Mutations at the interface between an antibody Fv and a bacterial ferredoxin family protein

The surface that this antibody Fv covers on its target, a bacterial ferredoxin family protein, consists mostly of loops, with some helix and strand. It is rich in acidic side chains, interspersed with nonpolar ones. Every complex described here is a computer model, and every outcome is predicted from such models rather than measured.

Target sequence: MRPSSIPREKIPWYPTIDPDACIGDQVCLDFCKNGVFEWDEEGNHPVAEHPYNCVVGCSACMELCPVQAITFPTRETLRQTMRTLRAEAASAGSGPPQQSLLPGS

Starting Fv sequences: VH: QVQLVQSGAEVKKPGASVKVSCKASGYTSTTYLMHWVRQAPGQGLEWMGRIVFPNAITKYAPRLQDRVTMTRDTSTSTVYMELSSLRSEDTAVYYCARESSAEKKPPYYNQYWGQGTTVTVSS VL: DVVMTQSPLSLPVTLGQPASISCKSSQSLLNSKSSKVINWFQQRPGQSPRRLIYKLSRRASGVPDRFSGSGSGTDFTLKISRVEAEDVGVYYCMQDLLGLQTFGQGTRLEIK

Backbone model:
Amino acid sequence: MRPSSIPREKIPWYPTIDPDACIGDQVCLDFCKNGVFEWDEEGNHPVAEHPYNCVVGCSACMELCPVQAITFPTRETLRQTMRTLRAEAASAGSGPPQQSLLPGS
Amino acid sequence: QVQLVQSGAEVKKPGASVKVSCKASGYTSTTYLMHWVRQAPGQGLEWMGRIVFPNAITKYAPRLQDRVTMTRDTSTSTVYMELSSLRSEDTAVYYCARESSAEKKPPYYNQYWGQGTTVTVSS
Amino acid sequence: DVVMTQSPLSLPVTLGQPASISCKSSQSLLNSKSSKVINWFQQRPGQSPRRLIYKLSRRASGVPDRFSGSGSGTDFTLKISRVEAEDVGVYYCMQDLLGLQTFGQGTRLEIK
């Protein structure tokens, strides 16, 4: 993957938490070394307050959640998104606009 | 069906250590939490801590953190709780309790308890 | 540590009648609509404990709908709308703020 030409904040890869499913065990918070999560004490669940700290393609917190309260986009969705973003970056950075070469969103 | 089978009763002297095991049977998933909860005779429940089985991340009750260690052995599907520097007030039934969603989807909260292990600390 | 204090400690109840168990925390556990740290456990005579309620008011799998949990601030309640013979046992509240659990001292429910 060549992500250096695409700003991280344009890539929608980060955990989504189901607050009704979460049991408040803090496994995800204790695990994630990238500081993606903060804790909502009122709701007793994590919040992905720093979503762009999540490494693109990492879903380890989902795999470790004992109650499956965490989801990510599919890998196929990520691939499609990256193709679109790379095509847009190539059009913007390499010269005159070439819209006919870019796939639609 | 999931069963948690704990090691047998122990009698210890003050100052010794005890290591209680908890083995899952009839189940192959490794994505779970194991809690340890103890109950002194005639008393209520006291949470001791928990371990995340896949990566051994632990969290301990502050009152016990200097004396408790939880580990696991992935090859035998076994979790251990060790309590050191035993005192008479550590006499209790020690339970393991498992939380897992691996067999069911949210919002199902799945919970299994071991049969308890009696630890007696006497001089 | 958050201390959880239950009342009553002994609760004799007539079959078919409601029962109510109170639990107070030593500090506010957030406002009532968002306080999801409260759990309730049941321990029947001679058995291991089991969880009845999690996240203040959610019933665990297999728990009858006659059990309900509520509360706010420092005051929390477990209600049993119609007590049955199988409900005999000791009931514990538990809080899990920041993943650190503490139990109340227990309430013994008995049939009169």

Binder residues carry the prefix H: for the heavy chain or L: for the light chain, and target residues carry none. Numbering is sequential along each chain and follows no antibody scheme. Each variant is made from, and compared with, the current lead, initially the starting Fv.

The first variant, H:p.Pro54Leu, replaces a CDR-H2 proline that rests against the target's helical Leu64. Predicted binding is essentially unchanged. The leucine keeps that contact while others lapse, including that of H:Thr31 with Leu64, so a larger nonpolar group seems to bring no net gain.

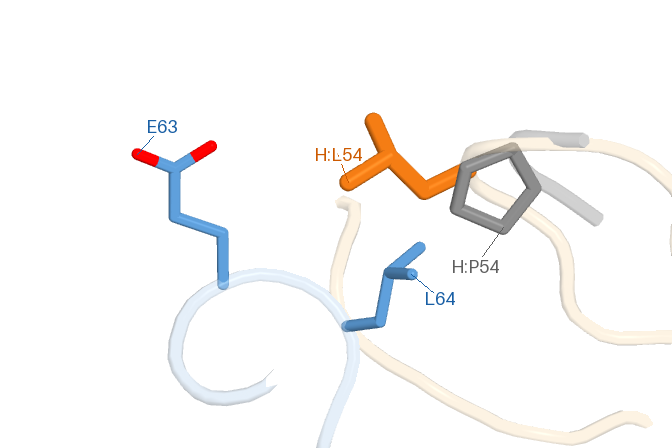
H:p.Pro54Leu beside Glu63 and Leu64, with the old side chain in gray, the new one in orange and target residues in blue. Throughout, dashed lines are the polar contacts of just the one model drawn; some don't hold up in repeat predictions, and the text doesn't count them.

In CDR-L1, L:p.Ser34Arg alters a serine lying against Glu42. The variant is level with the current lead by the score. Arginine touches Glu41 and Glu42 and shares a main-chain hydrogen bond with the latter, but forms no salt bridge. L:Leu30 loses contact with these glutamates, which may offset the gain.

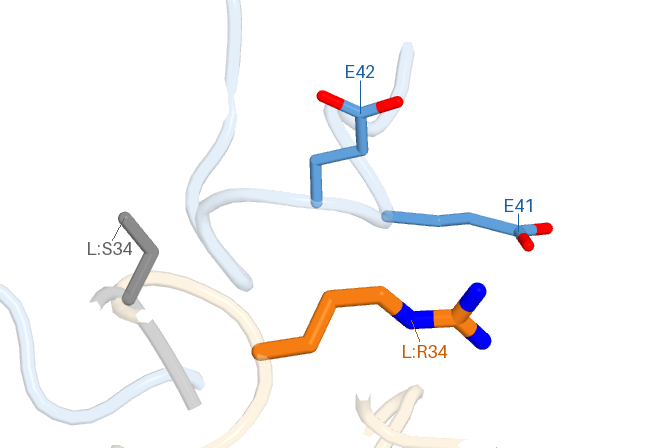
L:p.Ser34Arg near Glu41 and Glu42, with the old binder superposed on the new pose.

H:p.Arg50Tyr + L:p.Tyr54Phe changes both chains. H:Arg50, in CDR-H2, forms a hydrogen bond to the Asp25 backbone and a salt bridge with Asp30, whereas the framework residue L:Tyr54 only grazes Ile23. This variant is a poorer predicted binder. It cannot be placed reliably on the target; loss of the arginine's bonds is a plausible cause, although the two mutations are not separated.

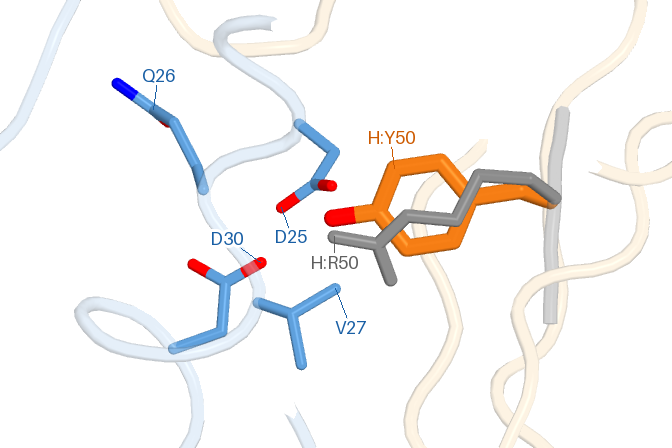
H:p.Arg50Tyr superposed on the earlier design's pose, beside Asp25, Gln26, Val27 and Asp30.

H:p.Pro54Lys puts a positive charge in place of the proline on Leu64. No appreciable change in affinity is expected. Lysine also lies against Leu64, and H:Thr31 again loses its contact there. Since proline, leucine and lysine fare alike, the position appears tolerant.

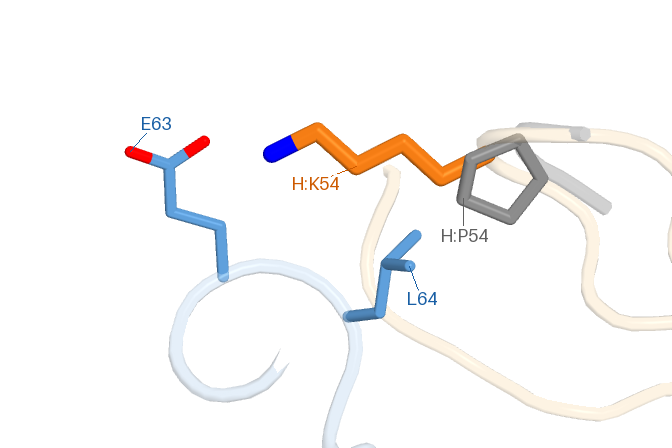
H:p.Pro54Lys with Glu63 and Leu64.

L:p.Leu98Met exchanges the CDR-L3 leucine that contacts Glu41. The result is a comparable predicted binder. Methionine reaches Trp39 as well as Glu41, but light-chain packing on Glu42 and Asp20 is lost, so contact is probably just redistributed. The starting Fv remains the current lead.

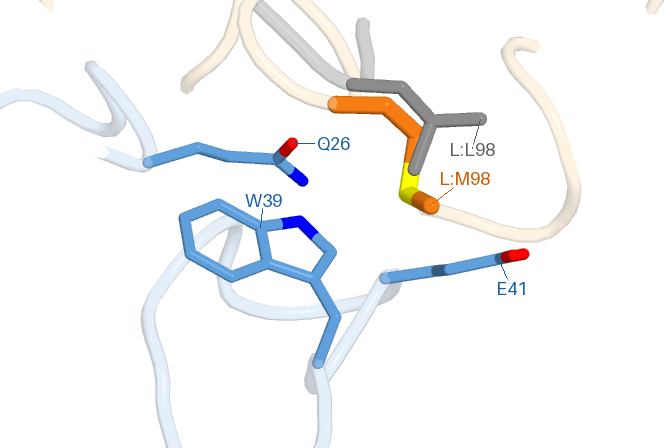
L:p.Leu98Met among Gln26, Trp39 and Glu41.

At the next position, L:p.Gly99Ala adds a methyl group to a glycine that hardly reaches Gly24 and Gln26. The mutation is expected to enhance affinity, and the variant becomes the current lead. Alanine sits against Asp25 and Gln26, although L:Leu30 leaves Glu42. The methyl probably fills a small gap beside this target loop, and may also limit the flexibility of CDR-L3.

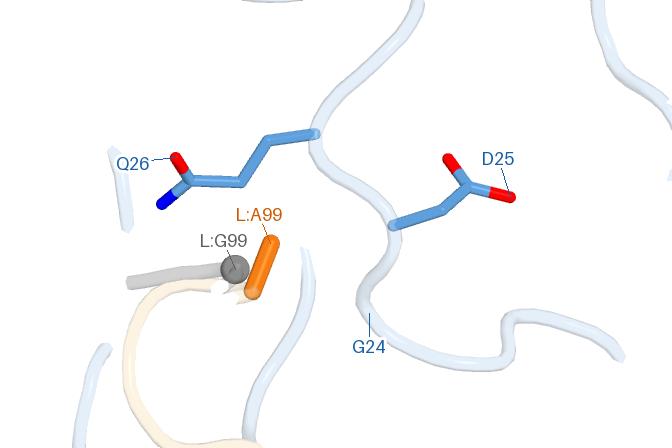
L:p.Gly99Ala beside Gly24, Asp25 and Gln26.

H:p.Val52Leu + L:p.Leu98Asn replaces a CDR-H2 valine touching Val27 and the leucine touching Glu41. The variant is superior by the score, and both mutations are carried forward. H:Leu52 spans Val27 and Leu64, while H:Leu33 gives up its contact with Val27. L:Asn98 hydrogen-bonds to Trp39 and, through its own backbone, to Asn44. Wider nonpolar coverage, better polar pairing or both could be responsible, as neither mutation is tested alone.

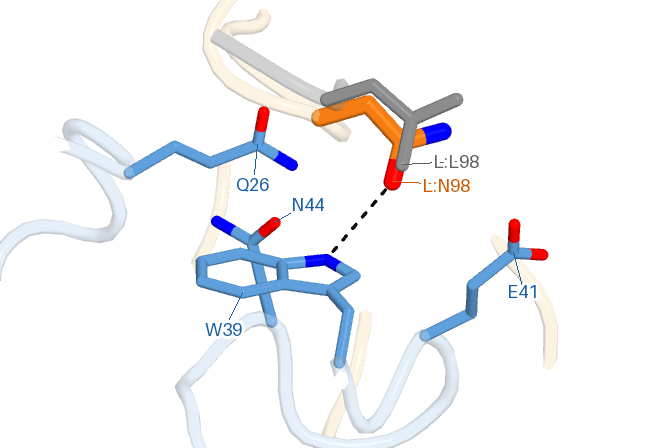
L:p.Leu98Asn with Gln26, Trp39, Glu41 and Asn44.

H:p.Arg50Tyr + H:p.Leu52Ile alters the arginine bonded to Asp25 and Asp30, together with the new leucine on Val27 and Leu64. It is a far poorer predicted binder, and its model gives no dependable binding geometry. Tyrosine cannot supply the arginine's charge, and isoleucine, branched nearer the backbone, may not span the same patch, but the share of each is unknown.

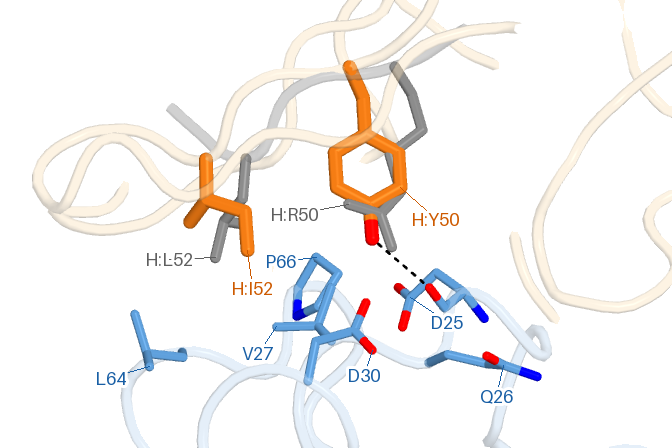
H:p.Arg50Tyr + H:p.Leu52Ile near Asp25, Val27, Asp30, Leu64 and Pro66.

In CDR-H1, H:p.Thr31Lys replaces a threonine that leans on Leu64. The mutation is expected to reduce affinity. Lysine hydrogen-bonds to the backbone of Glu63, without pairing with its charge, and the Leu64 contact disappears. A compact side chain on this nonpolar spot seems worth more than a polar bond from a long, flexible one.

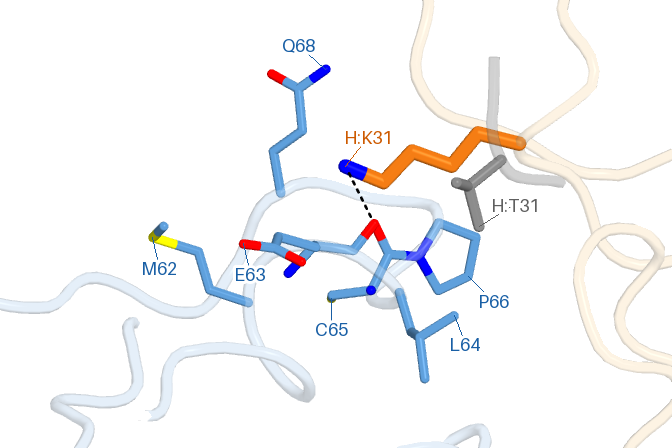
H:p.Thr31Lys with Glu63, Leu64 and neighboring target residues.

H:p.Lys59Tyr substitutes a CDR-H2 lysine that lies along Gln26, hydrogen-bonds to it and forms a salt bridge with Asp30. By the score, the variant is inferior. Tyrosine makes no lasting contact with the target, suggesting that the site depends on the charge and flexible reach of lysine.

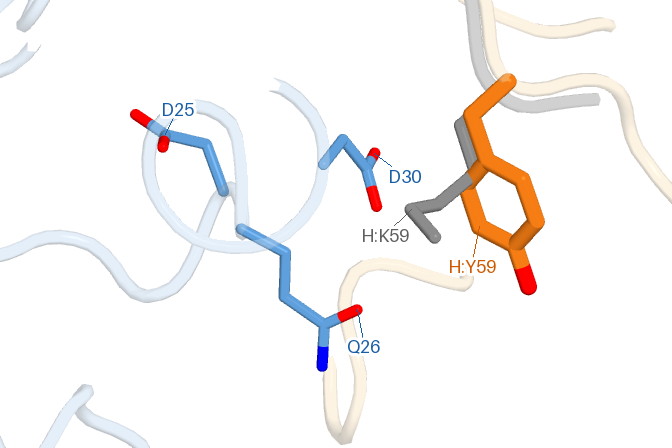
H:p.Lys59Tyr with Asp25, Gln26 and Asp30.

H:p.Arg50Trp changes only the arginine that engages the Asp25 backbone and Asp30. A poorer predicted binder results. Tryptophan settles against Val27 but replaces neither the hydrogen bond nor the salt bridge. Aromatic packing apparently does not compensate for them, a reading consistent with both variants carrying tyrosine here.

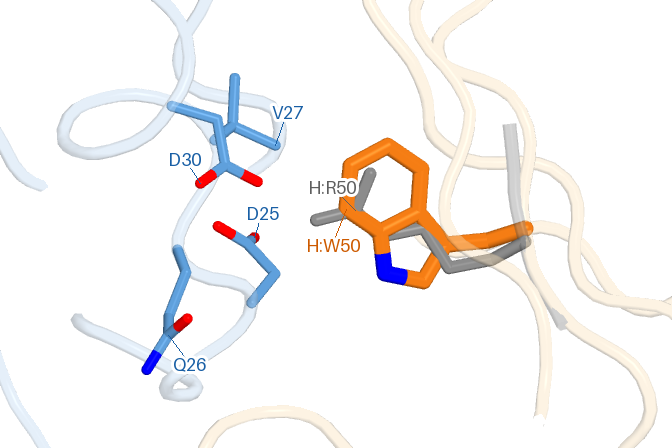
H:p.Arg50Trp beside Asp25, Gln26, Val27 and Asp30.

L:p.Asn31Lys concerns a CDR-L1 asparagine that only brushes Glu42 in the current lead. Expected affinity stays about the same. Lysine lies against Glu42 without a salt bridge, and L:Lys55 loses its hydrogen bond to the Pro19 backbone. As at L:Ser34, placing a positive charge near this glutamate seems insufficient in itself.

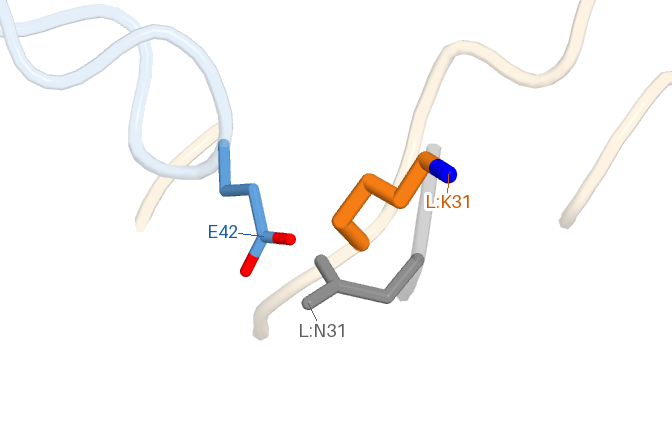
L:p.Asn31Lys next to Glu42.

H:p.Tyr32Phe removes the hydroxyl from a CDR-H1 tyrosine in marginal contact with Pro66. The score scarcely distinguishes the variant from the current lead. Phenylalanine is just as peripheral, so the hydroxyl probably contributes little.

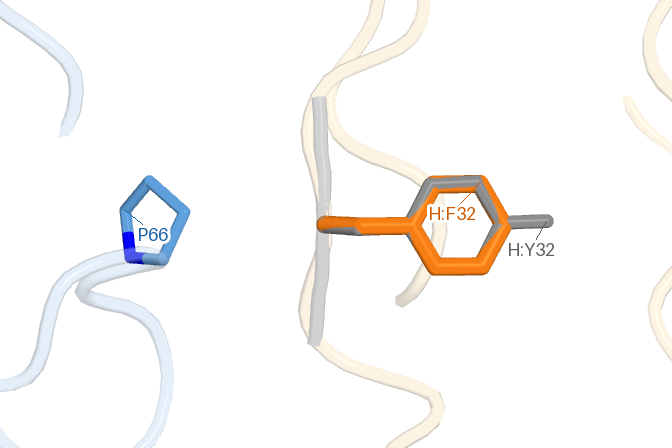
H:p.Tyr32Phe next to Pro66.

In CDR-H3, H:p.Pro107Tyr replaces a proline that has no persistent contact with the target. This variant is a better predicted binder and becomes the current lead. Tyrosine hydrogen-bonds to Asp18 and lies over Asp20 and Ala21. Nearby, H:Ser101 gains a hydrogen bond to the Pro66 backbone and the backbone of H:Ala102 gains one to Gln68, while H:Leu52 now reaches Pro66. The benefit may come both from the newly covered surface and from an adjustment of the loop once the proline is gone.

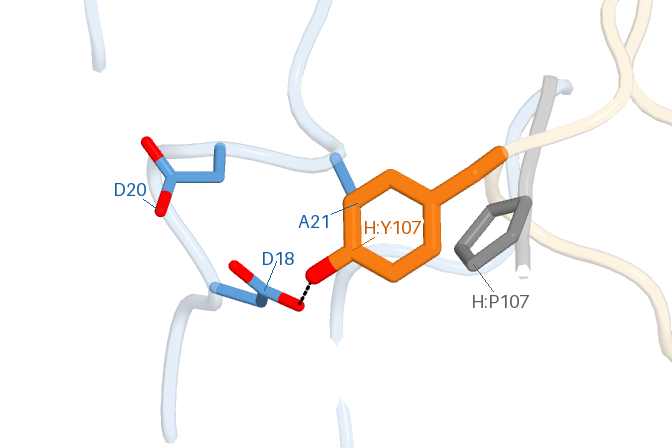
H:p.Pro107Tyr with Asp18, Asp20 and Ala21.

H:p.Thr31Lys + L:p.Ser34Gly changes the threonine on Leu64 and a serine that now hydrogen-bonds to the Glu42 backbone. The pair is expected to reduce affinity greatly. Lysine lies against Glu63 instead of Leu64, and glycine only skims Glu42. The hydrogen bonds from H:Tyr107 to Asp18 and from the H:Lys104 backbone to Gln68 also vanish, suggesting a disturbance that spreads to CDR-H3.

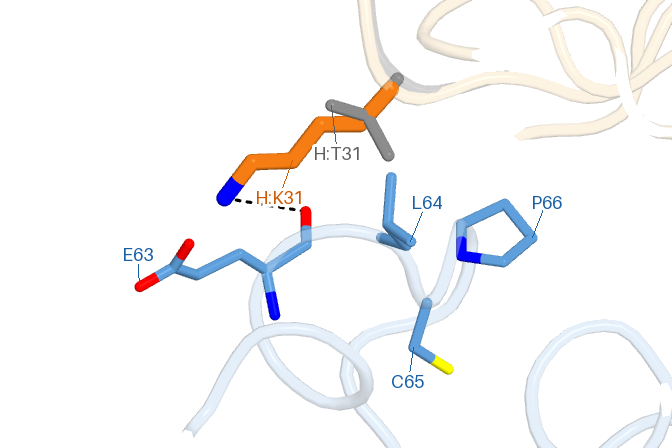
H:p.Thr31Lys in the double variant, with Glu63, Leu64, Cys65 and Pro66.

H:p.Thr31Lys is then made alone in the same lead, where the threonine still rests on Leu64. The variant is markedly inferior by the score, so the glycine is not needed for a large loss. Lysine touches Cys65, the same CDR-H3 hydrogen bonds are lost, and H:Leu52 parts from Pro66. In every variant carrying it, this lysine abandons Leu64; its greater cost in this lead may reflect the CDR-H3 bonds now at stake.

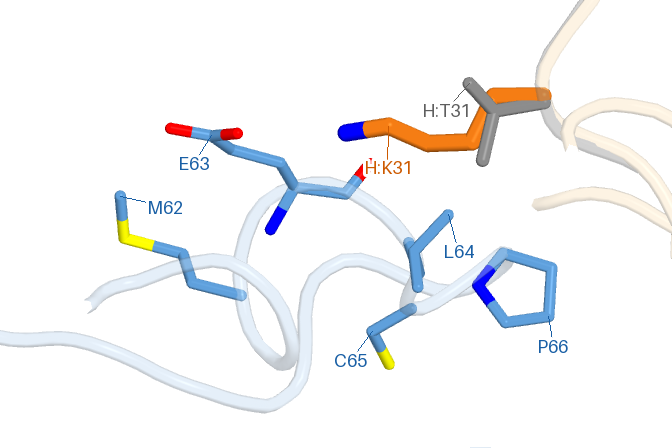
H:p.Thr31Lys alone, with the target segment from Met62 to Pro66.

H:p.Ile57Val shortens by one carbon a CDR-H2 side chain that contacts Asp30 and Phe31. Reduced affinity is expected. Valine has no stable contact with the target, H:Arg50 loses its salt bridge, and H:Leu52 leaves Val27 and Pro66. Contacts gained in CDR-H1 and CDR-L1 evidently do not compensate, and isoleucine probably helps seat CDR-H2 against this target helix.

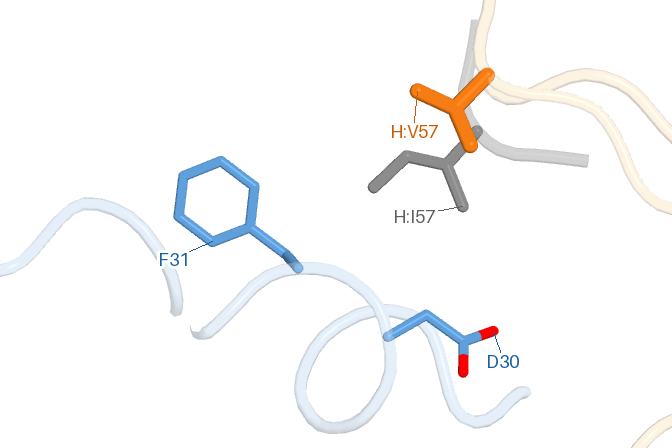
H:p.Ile57Val beside Asp30 and Phe31.

The best design overall is therefore H:p.Val52Leu + H:p.Pro107Tyr + L:p.Leu98Asn + L:p.Gly99Ala. It is a far better predicted binder than the starting Fv, and its interface is modelled with confidence.

Final Fv sequences: VH: QVQLVQSGAEVKKPGASVKVSCKASGYTSTTYLMHWVRQAPGQGLEWMGRILFPNAITKYAPRLQDRVTMTRDTSTSTVYMELSSLRSEDTAVYYCARESSAEKKPYYYNQYWGQGTTVTVSS VL: DVVMTQSPLSLPVTLGQPASISCKSSQSLLNSKSSKVINWFQQRPGQSPRRLIYKLSRRASGVPDRFSGSGSGTDFTLKISRVEAEDVGVYYCMQDLNALQTFGQGTRLEIK

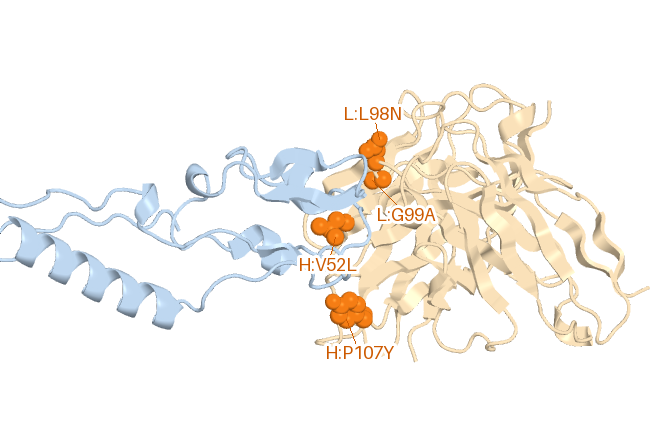
The whole final complex, with the target in pale blue, the binder in pale orange and the side chains that differ from the start as orange spheres.

Against this target, the predictions favor positive charges with definite partners: H:Arg50 and H:Lys59 pair with Asp30 and hydrogen-bond to the Asp25 backbone and Gln26, respectively. Around them, they favor side chains sized to the surface, namely isoleucine at H:57 against Asp30 and Phe31, compact threonine at H:31 on Leu64, and alanine at L:99 against Asp25 and Gln26. Tyrosine at H:107 extends the interface to Asp18, while nonpolar leucine at H:52 and hydrogen-bonding asparagine at L:98 are supported as a pair. The substitutions tried at H:32 and H:54, and extra positive charge near Glu42, bring no predicted gain. The changes to avoid, on these predictions, are aromatic replacements at H:50 or H:59, a shorter side chain at H:57, and lysine at H:31.